User: The target is a bacterial DUF1971 domain-containing protein: MNYQNEALPQGAVKAGSTPSMTEETVVPGILKKHLAPKGKFGYLVVEEGALQFVWEDDADNVLDADPEHPILIFPERYHHVSITGKVRFRVEFYDVGGIDIADSLSNEGERPGEDFL

The starting design is a 79-residue minibinder: SEKIILYFIYMVPMSGGPGSESLYEKEATYYLTKYLKKNPEKAEEILKKIEKDINEFFLEKNKKNALKVLEKVKKLVSQ

Modelled complex:
């Protein structure tokens, strides 16, 4: 197992959360290359089961996540989630300073919303 | 469950400070509007569910921003 060893930074303010998602309901855009904008951290919390998380700039270092090993998602860093089986999870969002615009999500050939049309 | 609801909920919090929200907010607005126009019989149910989820899962500033985006969608769908 290859767990991330990161904690939420001190002073991060919770902005909200997704509802829980499963391997059947997950938003397709999470499974594709994307990033959080500057000033916004994601915090992927596994409620049941397990999944994998991949930084696009460190793809050989696949991270595991489970109920005791969440993933801190740094702003402005391309990543995706890989579903490996039955899982229930959510993404919490945290605000910190910063204002810059994130890179386009379409630069990898597929936009996150097209799967719904 | 409806994936378009989760898509909207996921995209709107990714709006950062001034300027950065235009990319994700624009895409969230565009795709939700397009979906609802393509599925008009579902629009009222989906919009009510999204509003309920925003009120349940979003906090203060981000709740206000998400509701603002939802109102834009309602106006565009009515056109």
């Amino acid at each position: 197992m290859n767990y991330q060893n990161e904690a939420l930074p001190q002073g991060a303010v919770k902005a909200g959360s997704t509802p829980s998602m499963t391997e059947e309901t997950v938003v397709p855009g999470i499974l594709k290359k994307h990033l959080a904008p500057k000033g916004k951290f994601g915090y992927l919390v596994v409620e049941e089961g397990a999944l994998q998380f991949v930084w696009e700039d460190d793809a050989d270092n696949v991270l595991d996540a489970d109920p005791e090993h969440p993933i801190l998602i740094f702003p402005e860093r391309y990543h995706h989630v890989s579903i490996t089986g039955k899982v229930r999870f959510r993404v919490e969002f945290y605000d910190v300073g910063g204002i810059d615009i994130a890179d386009s999500l379409s630069n990898e050939g597929e936009r996150p919303g097209e799967d719904f049309l | 469950s409806e994936k378009i609801i989760l898509y909207f909920i996921y995209m709107v919090p990714m709006s950062g400070g001034p300027g950065s929200e235009s990319l994700y907010e624009k895409e969230a607005t565009y795709y939700l509007t397009k979906y609802l126009k393509k599925n008009p019989e579902k629009a009222e149910e989906i919009l009510k569910k999204i509003e309920k989820d925003i009120n349940e899962f979003f906090l203060e500033k981000n709740k206000k921003n998400a509701l603002k985006v939802l109102e834009k969608v309602k106006k565009l769908v009515s056109q």

Where does it sit?

Expert: Its first helix lies across a largely nonpolar patch that includes target P19, M21, V27, I30, F93 and F116. Its second helix reaches target R111 and E114, while binder F57 and L59 form backbone hydrogen bonds with a target strand at S17 and A15. All structures here are modeled, and the binding effects are estimates that no experiment has tested.

User: Compare each candidate with the parent, meaning the best binder so far. What does K34F/K38Q do?

Expert: It is predicted to impair binding. Binder K34 originally rests against target L117, and binder K38 has no stable contact. The candidate cannot be placed reliably on the target, so the cause is unclear.

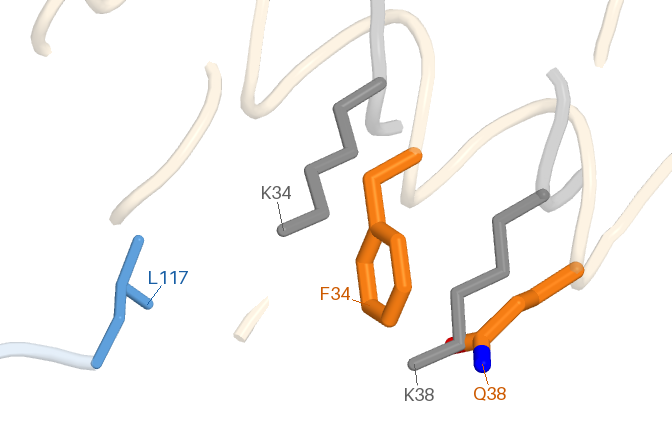
K34F/K38Q near target L117, with old side chains in gray, new ones in orange and target residues in blue. These views use one predicted model apiece and draw its polar contacts as dashes; the text counts only contacts that most of the models share.

User: What about L23R/E27D?

Expert: This is predicted to improve binding and becomes the parent. Binder L23 has no regular partner, whereas R23 hydrogen-bonds through its backbone to target E108. The shorter D27 gives up E27's salt bridge to target R111. The new bond may outweigh that loss, but neither replacement is assessed alone.

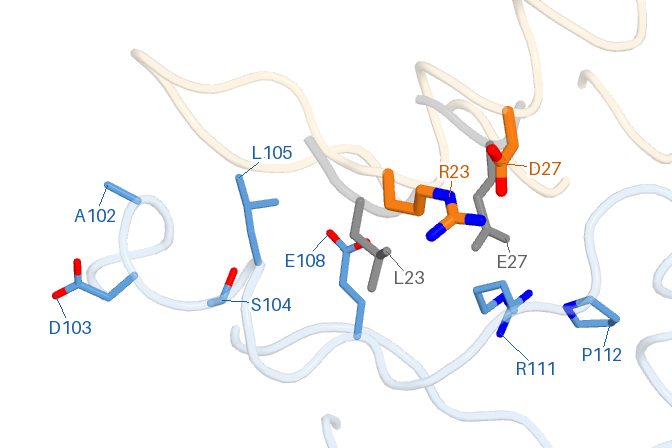
L23R/E27D with target L105, E108 and R111.

User: And Y10R/M11F?

Expert: It is predicted to be highly damaging. Binder Y10 nestles against target I30, F93 and F116 and hydrogen-bonds to target H34, while binder M11 also meets F116. No dependable arrangement emerges afterward. Burying arginine's charge among nonpolar residues is a plausible cost, though F11 may contribute.

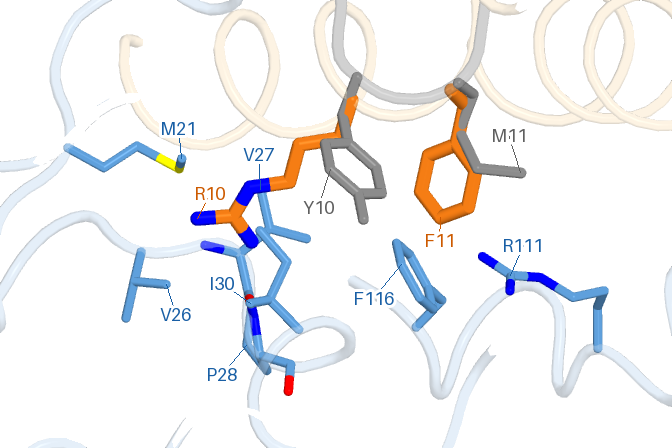
Y10R/M11F overlaid on the parent's pose, near target V27, I30 and F116.

User: How does Y10F/K34A fare?

Expert: It is predicted to be tolerated, with about the same binding, so the parent stays. Without the hydroxyl, F10 loses the bond to target H34 but adds contacts with target T18, M21, V27 and V91. A34 drops the salt bridge that K34 makes to target E114 in this parent. Broader packing may offset the polar losses.

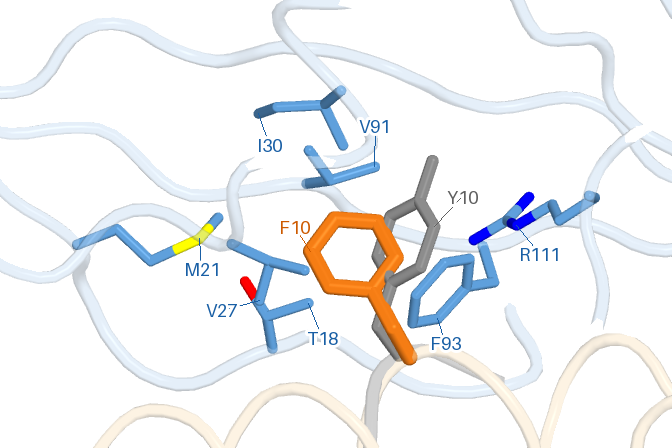
Y10F among target M21, V27, I30 and F93.

User: What happens with K3H/F58Y?

Expert: The candidate is predicted to bind worse. Binder K3 hydrogen-bonds to the backbone of target V26, whereas H3 leans on target P28. Either ring at binder position 58 only grazes the target strand. The lost bond could matter, but Y58 cannot be cleared.

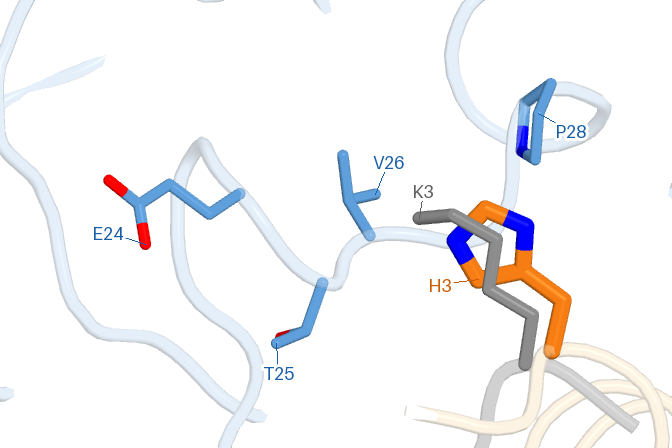
K3H beside target T25, V26 and P28.

User: And Y31D/L59K?

Expert: These replacements are predicted to diminish binding. Y31 lies against target G113 and E114 and bonds to the latter's backbone, while D31 touches target L117 instead. K59 retains the backbone bond to target A15 but loses L59's contact with target K14. These losses may outweigh a salt bridge gained between binder D27 and target R111.

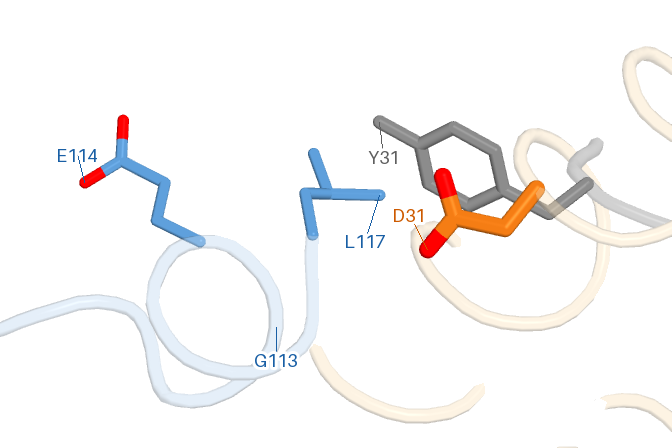
Y31D with target G113, E114 and L117.

User: What does Y10V/K61N do?

Expert: It is far less likely to bind, by the model, and has no trustworthy bound position. Binder K61 has no lasting contact to lose, so suspicion falls on V10. A short, branched valine may fail to fill tyrosine's space beside target I30 and F93.

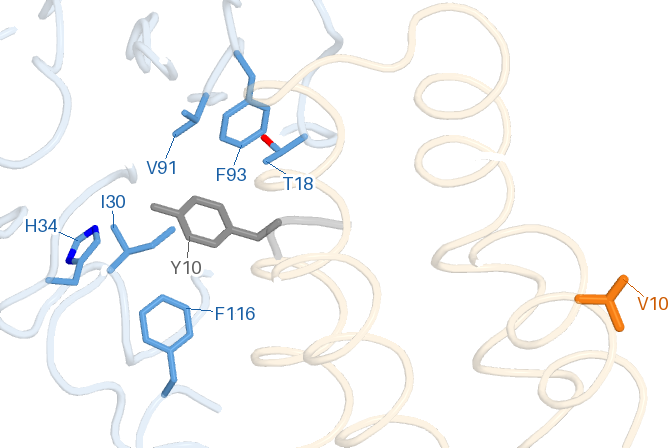
Y10V superimposed on the parent's pose, near target I30, H34 and F93.

User: How about P13L/M14L?

Expert: It is predicted to boost binding greatly, and both replacements carry forward. L13 keeps proline's contact with target F93 and backbone bond to target K40, and also reaches target G16, S17 and T18. L14 preserves methionine's contacts with target A36 and P37 and adds F93. Fuller nonpolar packing probably helps, and removing proline may steady the helix, though the credit cannot be divided.

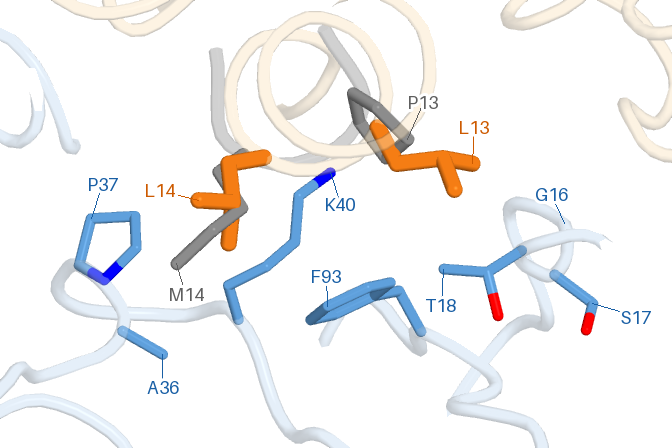
P13L/M14L with target T18, A36, P37 and F93.

User: What about G17S/F57N?

Expert: This pair is predicted to impair binding. S17 gains hydrogen bonds to target K40 and D95, which glycine hardly reaches. N57 keeps the backbone bond to target S17 but loses the ring's contacts with target T18 and P19. That packing may be worth more than the added polar bonds.

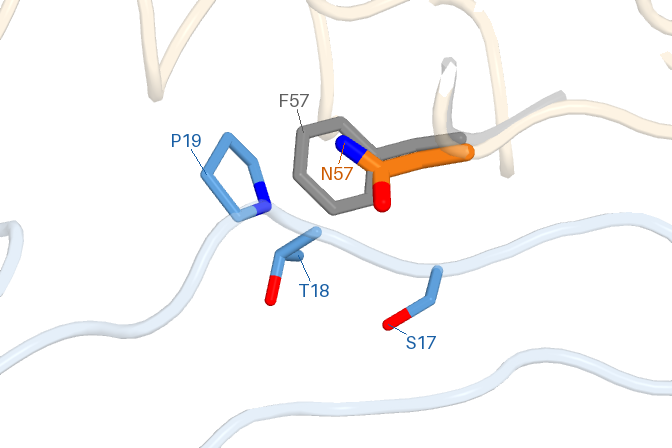
F57N beside target S17, T18 and P19.

User: And L6W/F57W?

Expert: It is predicted to bind much worse. Binder L6 fits against target P19, M21, T25 and V27, and binder F57 also touches P19. The model finds no convincing placement for the candidate, perhaps because two tryptophans crowd the same region.

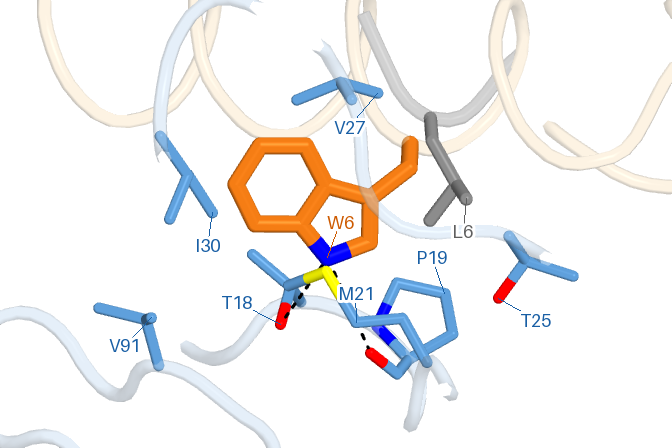
L6W with target P19, M21, T25 and V27.

User: How does R23Y/D53M compare?

Expert: By the model, it is less likely to bind. In this parent, R23 bonds to the backbone of target G109. Y23 loses that bond but touches target N107 and removes a positive charge beside target R111. Binder position 53 only skims target P19 either way, and binder L6 loses target M21. No single cause stands out.

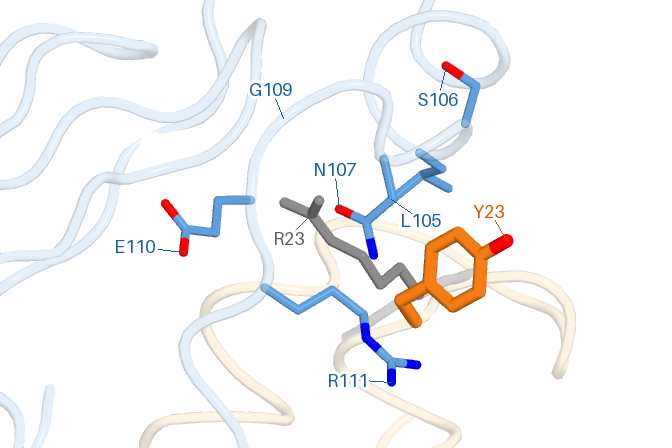
R23Y near target N107, G109 and R111.

User: What does L6N/K34E do?

Expert: It is predicted to be advantageous and becomes the parent. N6 covers less nonpolar surface than leucine, but stays against target M21 and hydrogen-bonds to the backbone of target T25. Binder E2 and K3 also gain contact with T25. E34 forfeits the salt bridge to target E114, so that bridge appears dispensable. The gain may come from the fit around T25.

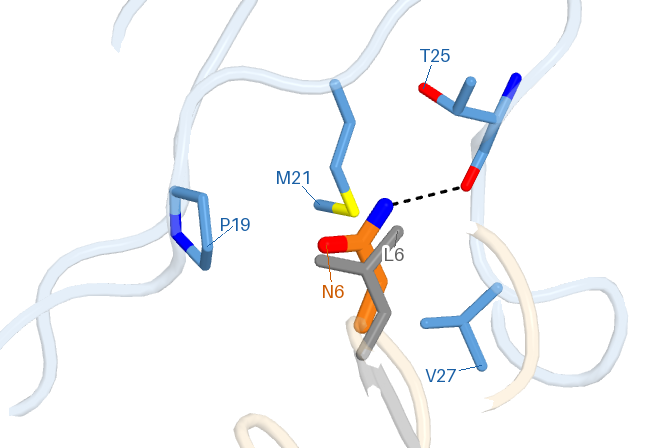
L6N among target P19, M21, T25 and V27.

User: And Y7L/D27H?

Expert: This is predicted to diminish binding sharply. Binder Y7 spans target V27, G113 and F116, and binder D27 now forms a salt bridge with target R111. The candidate's placement is uncertain, and losing either the broad ring or the negative charge could be responsible.

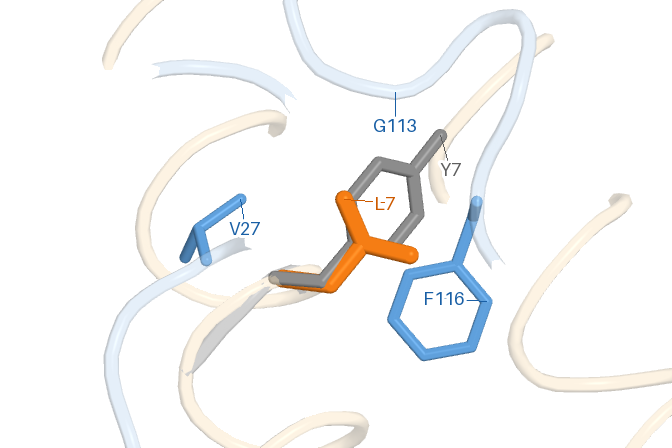
Y7L overlaid on the parent's pose, with target V27, G113 and F116.

User: What about N6G/R23Y?

Expert: It is predicted to be very damaging. G6 merely brushes target V27, losing asparagine's hold on target M21 and T25, and binder E2 and K3 also leave T25. Y23 stays against target R111 and adds target L105. Glycine's missing side chain and weak helix preference are plausible causes, although its effect is not isolated.

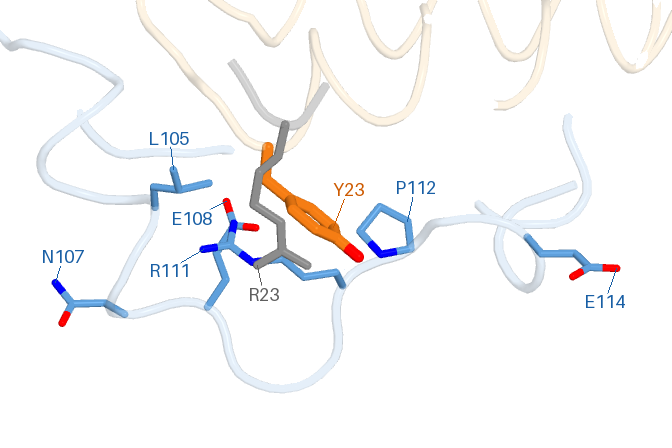
R23Y near target L105, E108 and R111.

User: How does L14K/F58L fare?

Expert: The candidate is predicted to bind far worse. Binder L14 sits among target A36, P37 and F93, while binder F58 makes only glancing contact. There is no reliable new complex to inspect, but lysine's charge seems poorly suited to that nonpolar patch.

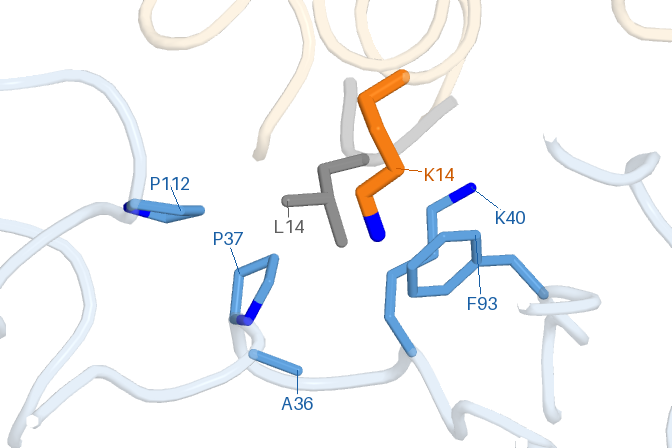
L14K placed on the parent's pose, beside target A36, P37, K40 and F93.

User: And Y10F/F58Y?

Expert: It is predicted to impair binding severely, with no well-defined bound arrangement. Binder Y10 touches target I30 and F93 in this parent, and binder F58 is peripheral. Y10F is tolerated in an earlier pairing, whereas both candidates containing F58Y fall behind. Y58 or the changed parent may therefore matter, but the contacts do not explain so large a drop.

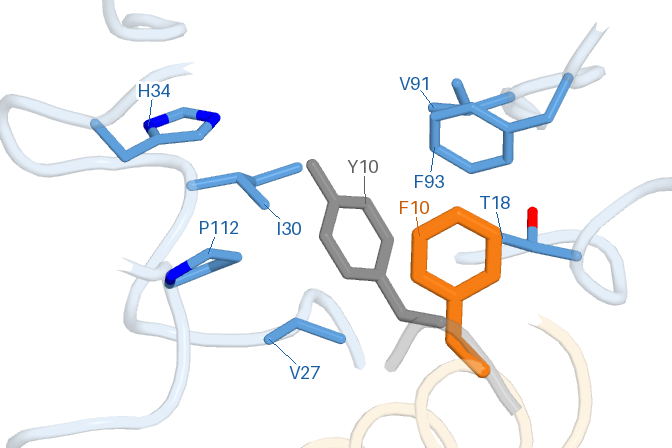
Y10F superimposed on the parent's pose, near target I30, H34 and F93.

User: What happens with L14V/G19L?

Expert: Binding is much less likely, by the model. The shorter V14 keeps target P37 and F93 but loses A36, and L19 lacks glycine's faint contact with target K38. The binder shifts, and its L13 loses the backbone bond to target K40. Reduced packing or a less flexible loop could each contribute.

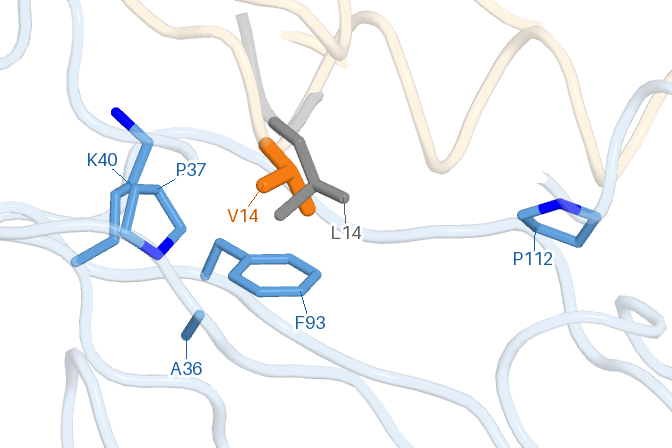
L14V with target A36, P37, K40 and F93.

User: How about Y10L/R23Y?

Expert: It is predicted to be tolerated, leaving binding essentially unchanged, and the parent is retained. L10 keeps target I30 and F93 and adds target T18, V27 and F116. Y23 hydrogen-bonds to target E108 and removes the like charge beside target R111. In this pairing, binder position 10 apparently needs no aromatic ring.

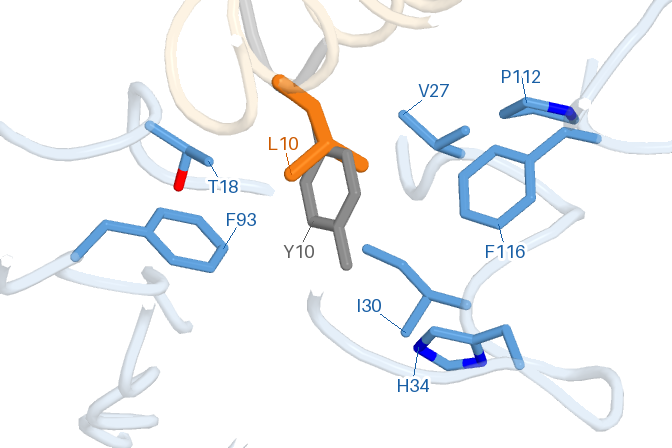
Y10L among target V27, I30, F93 and F116.

User: Which design comes out best overall?

Expert: The one carrying L6N/P13L/M14L/L23R/E27D/K34E: SEKIINYFIYMVLLSGGPGSESRYEKDATYYLTEYLKKNPEKAEEILKKIEKDINEFFLEKNKKNALKVLEKVKKLVSQ

It is predicted to bind far better than the start, with a confidently modeled interface.

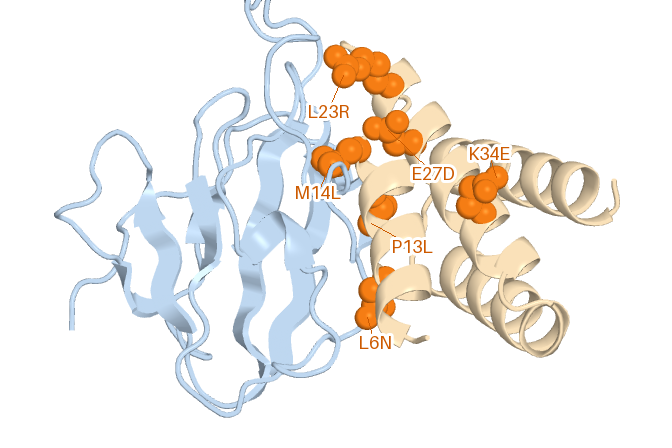
The whole final complex, with the target pale blue, the binder pale orange and side chains that differ from the start as orange spheres.

User: What does this target want from a binder?

Expert: The predictions favor a first helix that fills the nonpolar surface around target F93, with leucines at binder positions 13 and 14 and a sizable hydrophobic side chain at 10. Tyrosine or leucine can serve there, while phenylalanine gives mixed results. They also favor asparagine at binder position 6, bonding to the backbone of target T25, and tyrosine at 7 against target V27 and F116.

On the flanks, the favored design keeps binder F57 and L59 paired with the target strand, binder D27 facing target R111, and binder Y31 bonded to the backbone of target E114. Binder position 34 appears to need no salt bridge.

The predictions argue against positive charge or valine at binder positions 10 and 14, glycine at 6, paired tryptophans at 6 and 57, tyrosine at 58, and removing the rings at 7, 31 or 57. Because every candidate carries two replacements, each of these single-position preferences remains an inference.